# Redesigning a minibinder for an RNA 2',3'-cyclic phosphodiesterase

The target is RNA 2',3'-cyclic phosphodiesterase from Thalassobacillus.

Target sequence: MSNAHFFIGIPVTEPIRKKMTKWQSELKEKVSFKNWTNPEDLHITLKFLGGADITDVKNVNERLQHTDFPAPFSLNIDSLSYFGKSERPRVVFGGVEKNDVLFKMQSQVEHIAAEAGFPKENRSYHPHITLAKKWDFNQPNVTPGWLEGYQAKMEMKVDRFHIYRIHPGKKPKYEAVATILLK

Starting binder: DEAFDELEEFLRSIGQSGFGPDQYDDFVDLRKKAKSSDDKDELAYYADRYSNDFLSDEDAREFKRLLERIAQ

All structures and binding outcomes here are computed predictions, not measurements.

## Step 1: R49Q/F54R

Neither the binder's R49, in helix 3, nor F54, in the following loop, steadily touches the target. True or false: R49Q/F54R weakens binding?

True, predicted binding is weaker, and the starting design remains the parent sequence. The variant has no reliable placement on the target, so contacts cannot explain the loss.

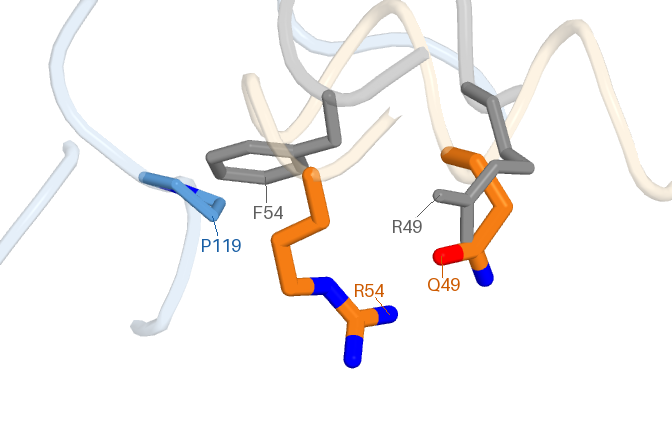
R49Q/F54R near target P119, with old side chains in gray, new ones in orange and target residues in blue. These views use one predicted model apiece and draw its polar contacts as dashes; only those that persist from model to model count as bonds in the text.

## Step 2: Q16V

Binder loop residue Q16 rests against target F83 and hydrogen-bonds to the backbone of target G84. Would you expect Q16V to make the binder stick better?

No, predicted binding is far worse, and Q16 stays. No convincing pose emerges, perhaps because valine's short, nonpolar side chain cannot supply that hydrogen bond.

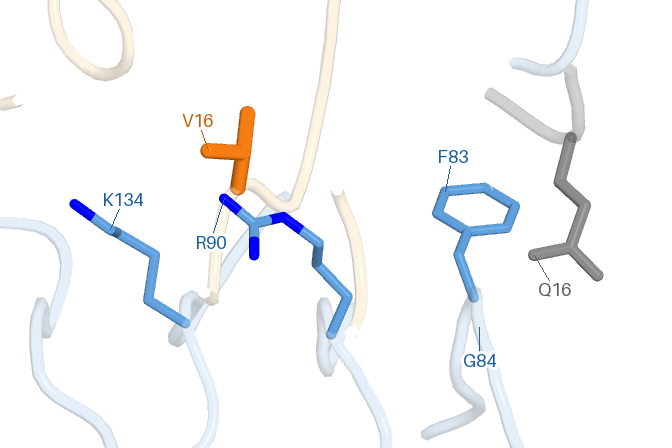
Q16V laid onto the parent's pose, with target F83, G84, R90 and K134.

## Step 3: Q16H/F19H/D26E

Alongside Q16, this step replaces the binder's F19, a loop residue lying against target F48, and D26, in helix 2, which salt-bridges to target R90 and K133. Does binding rise?

No, it is predicted to fall sharply, and the variant is dropped. Its placement is uncertain, and any of the replacements could be responsible.

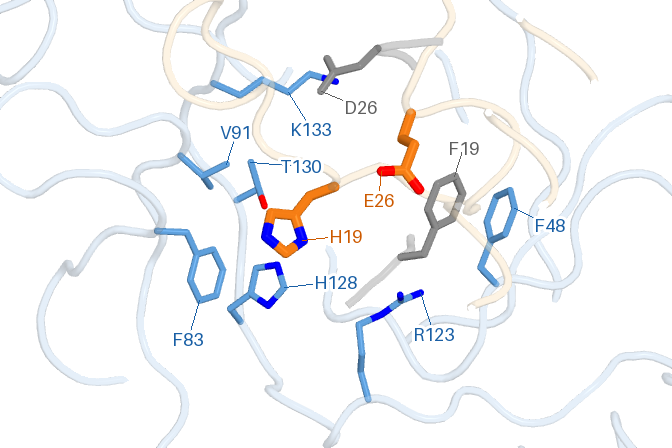
D26E and F19H laid onto the parent's pose, with target residues including F48, F83 and K133.

## Step 4: Y46E

The binder's Y46, in helix 3, makes no lasting target contact. Does glutamate there strengthen the binder's hold?

No, modelled binding gets weaker, so tyrosine stays. The variant finds no dependable pose, and the contacts offer no reason why.

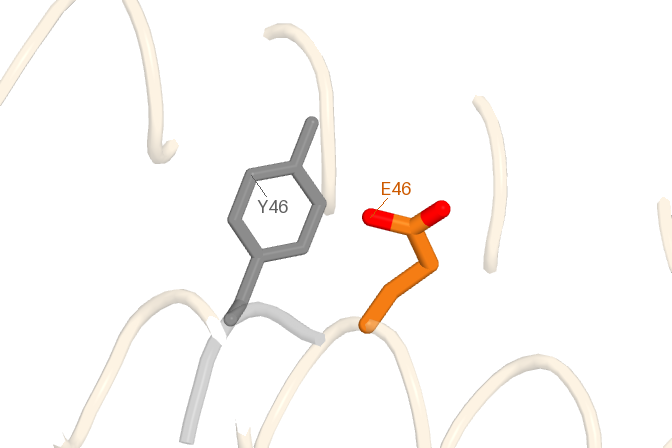
Y46E laid onto the parent's pose, with no target residue close enough to draw.

## Step 5: I14S/N52E

In the binder's loops, I14 grazes target R123 and N52 leans on target P119. True or false: I14S/N52E makes a weaker binder?

False; predicted binding barely shifts, and the parent sequence stands. The pose does move, however. Binder E52 meets target K85 and salt-bridges to R88, while S14 still grazes target R123. Binder E8 gains target H5, but E2 and D5 leave target F137, so gains and losses may cancel.

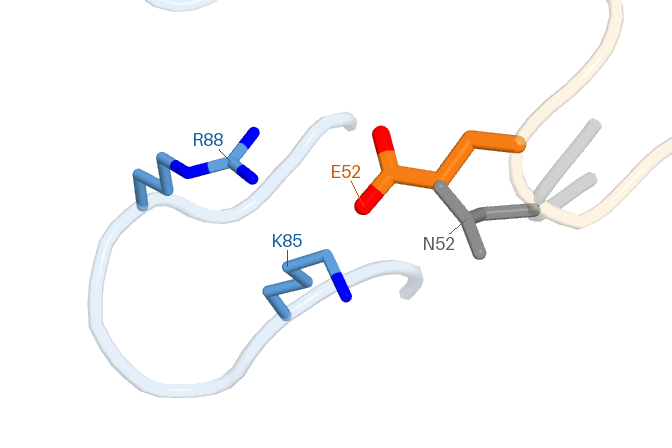
N52E beside target K85 and R88, with the old binder laid onto the new pose.

## Step 6: F54R

The binder's F54, which has no regular target partner, now becomes arginine on its own. Does this make the binder stick better?

No, computed binding is worse, and the parent sequence is kept. There is no trustworthy pose to interpret, but this replacement may have contributed to the loss in step 1.

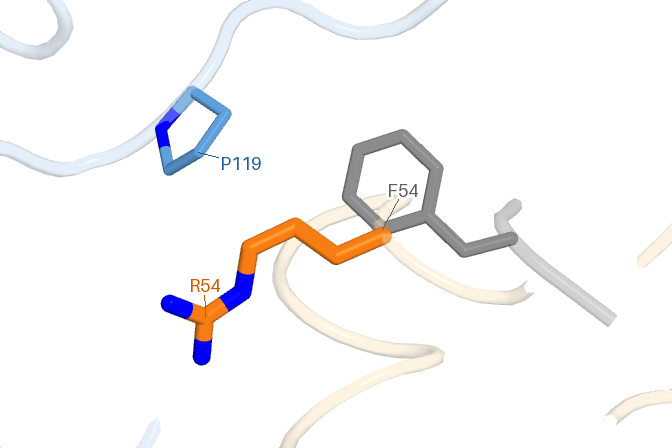
F54R near target P119.

## Step 7: Q16A/D22T/S51A

Besides Q16, this step replaces the binder's D22, in helix 2, which hydrogen-bonds with target T130 and K133, and S51, in helix 3, which touches target F48. Does binding go up?

No, it falls in the prediction, and none is kept. The pose is unresolved. Losing glutamine's amide or aspartate's charge could matter, but the effects cannot be separated.

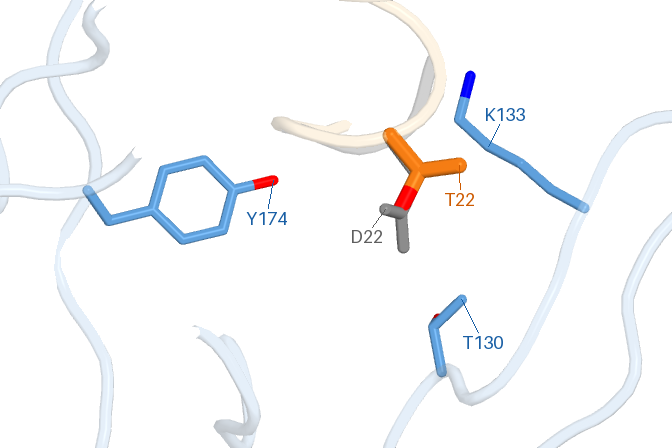
D22T with target T130, K133 and Y174.

## Step 8: I14S/Q23E/F54R

The binder's I14 only brushes target R123, while Q23, in helix 2, and F54 lack stable target contacts. Do these replacements together strengthen the hold?

Yes, predicted binding strengthens, and this becomes the parent sequence. Binder R54 settles against target P119, and binder N52 gains a backbone hydrogen bond with target N122, although some contacts elsewhere lapse. S14 and E23 add no firm contact. Since F54R alone scores worse, the benefit seems to need at least one of its companions.

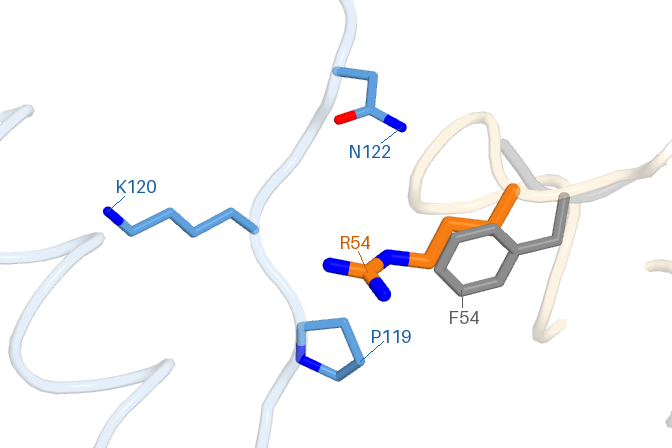
F54R with target P119, K120 and N122.

## Step 9: N52E

The binder's N52 now touches target P119 and makes that backbone bond with N122. True or false: N52E weakens binding?

True, modelled binding weakens, so asparagine stays. E52 still touches P119, but the N122 bond disappears and binder S51 loses target F48, which may account for the decline.

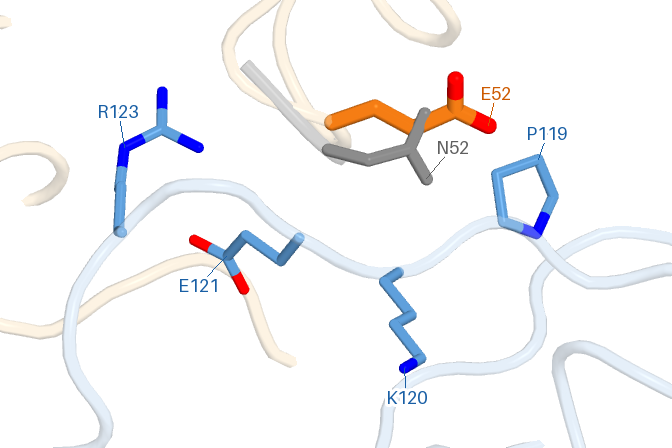
N52E with target P119, K120, E121 and R123.

## Step 10: R49Q

The binder's R49 still has no consistent partner on the target. Would you expect neutral glutamine to stick better?

No, predicted binding is worse, and arginine is retained. Q49 finds no partner either, yet the pose shifts. Binder E8 and R12 gain target H5 and F48, while binder E9 and F10 lose target K85 and R90. The contacts do not show why it moves.

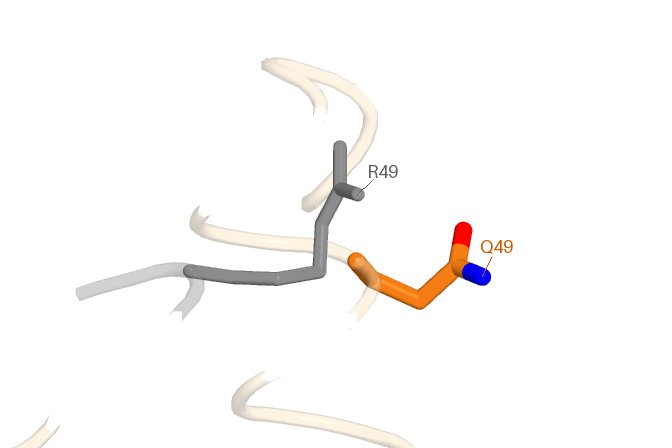
R49Q, with the old binder laid onto the new pose and no target residue near enough to draw.

## Step 11: Q16H/F19L/Y50Q

The binder's Q16 contacts target F83, G84 and H126, and its F19 contacts target F48 and E121. Its Y50, in helix 3, lies against target R123 and shares a backbone hydrogen bond with it. Does binding rise after Q16H/F19L/Y50Q?

No, computed binding falls steeply, and the variant is discarded. No clear pose forms. Removing the aromatic rings may contribute, as may replacing Q16 again.

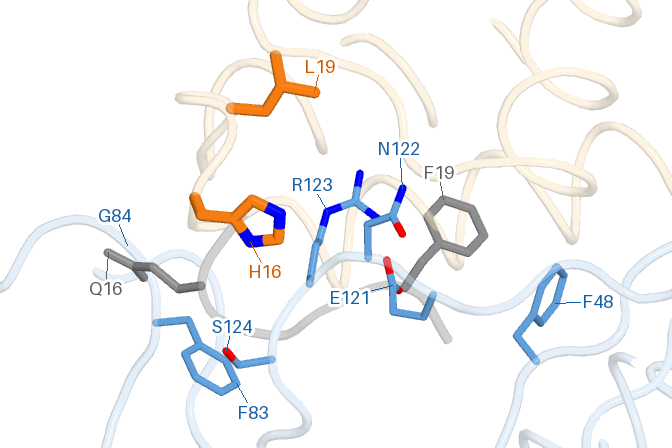
Q16H and F19L laid onto the parent's pose, with target residues including F48, F83, G84 and R123.

## Step 12: D59E

The binder's D59, in helix 4, has no persistent target contact. Does the longer glutamate strengthen the hold?

Yes, predicted binding is stronger, and D59E joins the parent sequence. E59 has no persistent contact either, so the interface leaves this gain unexplained.

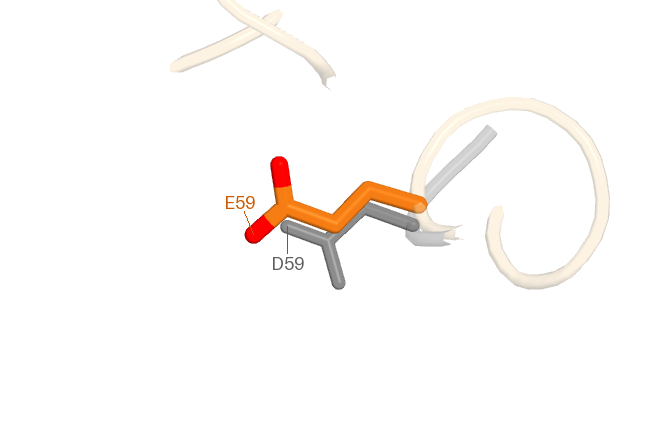
D59E, with no target residue close enough to show.

## Step 13: Q16R

The binder's Q16 still lies against target F83, with hydrogen bonds to G84 and H126. True or false: Q16R makes a weaker binder?

True, it is predicted to be much weaker, and Q16 remains. The variant cannot be placed reliably. Arginine may be too long to reproduce glutamine's fit against the target backbone.

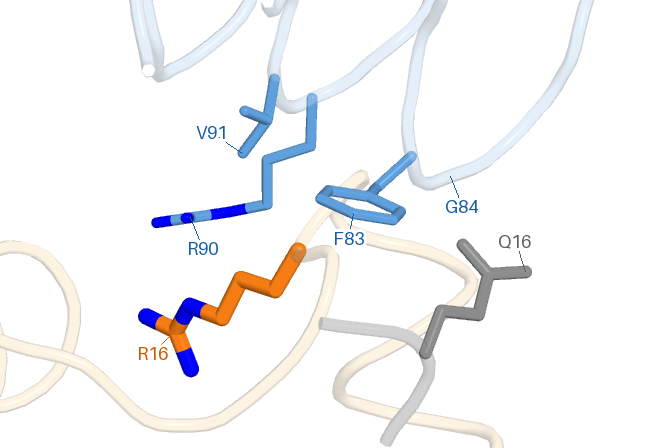
Q16R laid onto the parent's pose, with target F83, G84, R90 and V91.

## Step 14: Q16K

The same binder glutamine, beside target F83 and G84, now becomes lysine. Does this slimmer positive side chain help the binder stick?

No, modelled binding is again far worse than the parent's, and lysine is rejected. Its pose is also uncertain. Since neutral valine fares badly too, the likely common cause is losing glutamine's particular shape and hydrogen bonding.

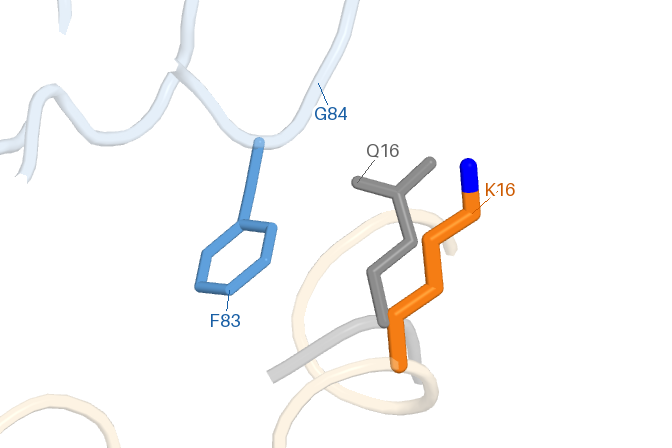
Q16K with target F83 and G84.

## Step 15: Y46E/N52E

The binder's Y46 has no steady partner, while its N52 rests on target P119. Does binding rise when both become glutamate?

Yes, it rises in the prediction, and both are carried forward. The pose shifts, letting binder E46 salt-bridge to target K134, while binder E52 touches target K85 and pairs with R88. Binder E8 and R12 gain hydrogen bonds to target H5 and the F48 backbone, as other helix 1 contacts are lost.

Each replacement alone lowers predicted binding in an earlier parent. Together they may support a pose in which both acids reach positive partners, though the intervening changes could also matter.

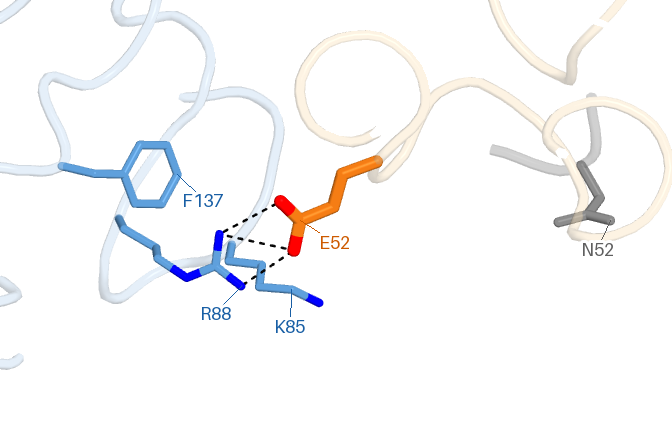
N52E with target K85, R88 and F137, the old binder laid onto the new pose.

## Step 16: F27I

The binder's F27, in helix 2, makes no sustained contact with the target. Does the smaller isoleucine strengthen the hold?

Yes, computed binding strengthens, and F27I enters the parent sequence. I27 also stays off the interface, and binder D53 loses its contact with target G84. Altered packing within the binder is a possible cause, but the contacts do not explain the gain.

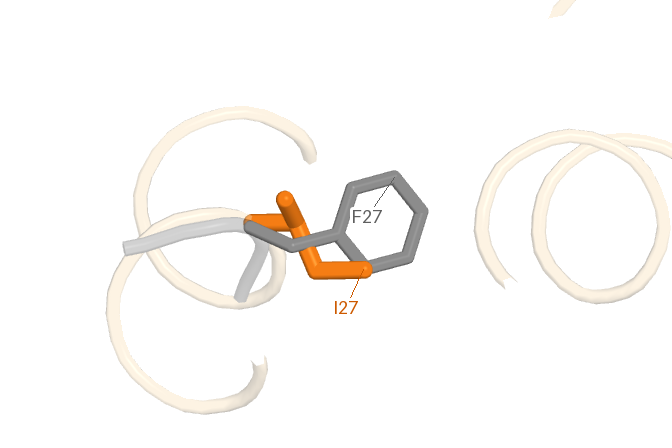
F27I, with no target residue within drawing distance.

## Step 17: D29G/R31I/R49P

In the binder's helix 2, D29 salt-bridges to target K134 and R31 skims target M1 and S2. Binder R49 lies against target F137, near the like charge of target R88. True or false: D29G/R31I/R49P weakens binding?

True, predicted binding is far weaker, and the parent sequence stands. G29 and I31 hold no target contact, P49 keeps F137, and binder Y24 loses its hydrogen bond to target H5. The missing salt bridge may matter, and both glycine and proline tend to destabilize helices, but no single cause is isolated.

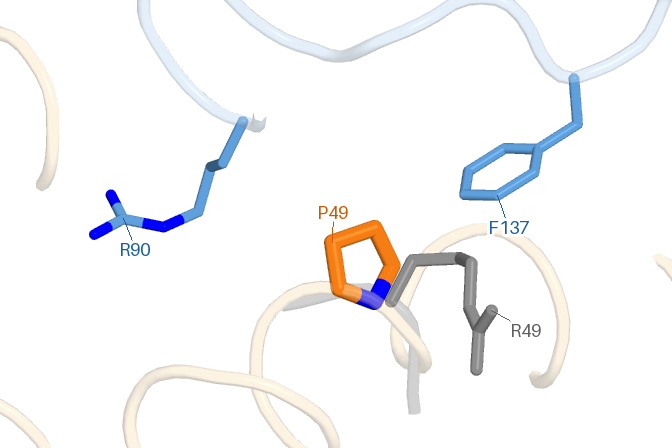
R49P with target R90 and F137.

## The resulting design

The best design comes from step 16 and carries I14S/Q23E/F27I/Y46E/N52E/F54R/D59E. It is predicted to bind far better than the start, with a confidently modelled interface.

Final binder: DEAFDELEEFLRSSGQSGFGPDEYDDIVDLRKKAKSSDDKDELAYEADRYSEDRLSDEEAREFKRLLERIAQ

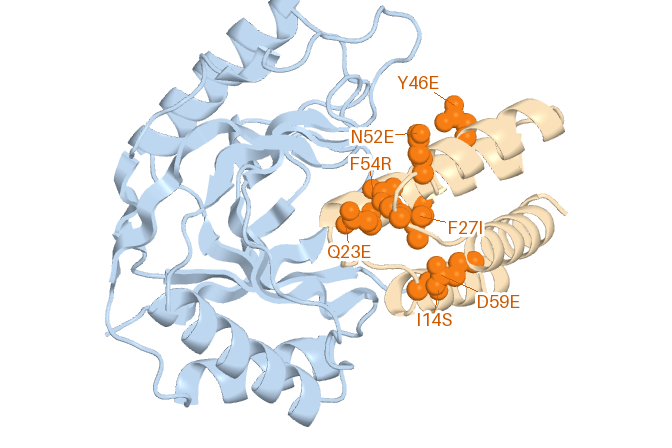
The final complex, with the target in pale blue, the binder in pale orange and side chains that differ from the start as orange spheres.

## What this target wants

The predictions favor ring-shaped side chains against the target's nonpolar patch. Binder F19, P21 and Y24 gather around target F48, with P21 also reaching F7, T45 and Y174. Nearby, binder E8 and Y24 hydrogen-bond to target H5, and binder R12 to the backbone of target F48 and L49.

Around this patch, they favor acids facing the target's lysines and arginines. Binder D22, D25, D26 and D29 meet the region of target T130, K133, K134 and K173. In the final model, binder E46 pairs with target K34, E52 with target R88, and D53 with target K85.

The predictions argue against replacing binder Q16: every variant doing so fares worse, although all precede the pose change of step 15, and Q16 is not among the final contacts. They also favor keeping binder R49 and, more tentatively, avoiding new glycines or prolines within helices. At binder positions 46, 52 and 54, the same replacement appears in both better and worse designs, so each is best judged together with its surrounding sequence and pose.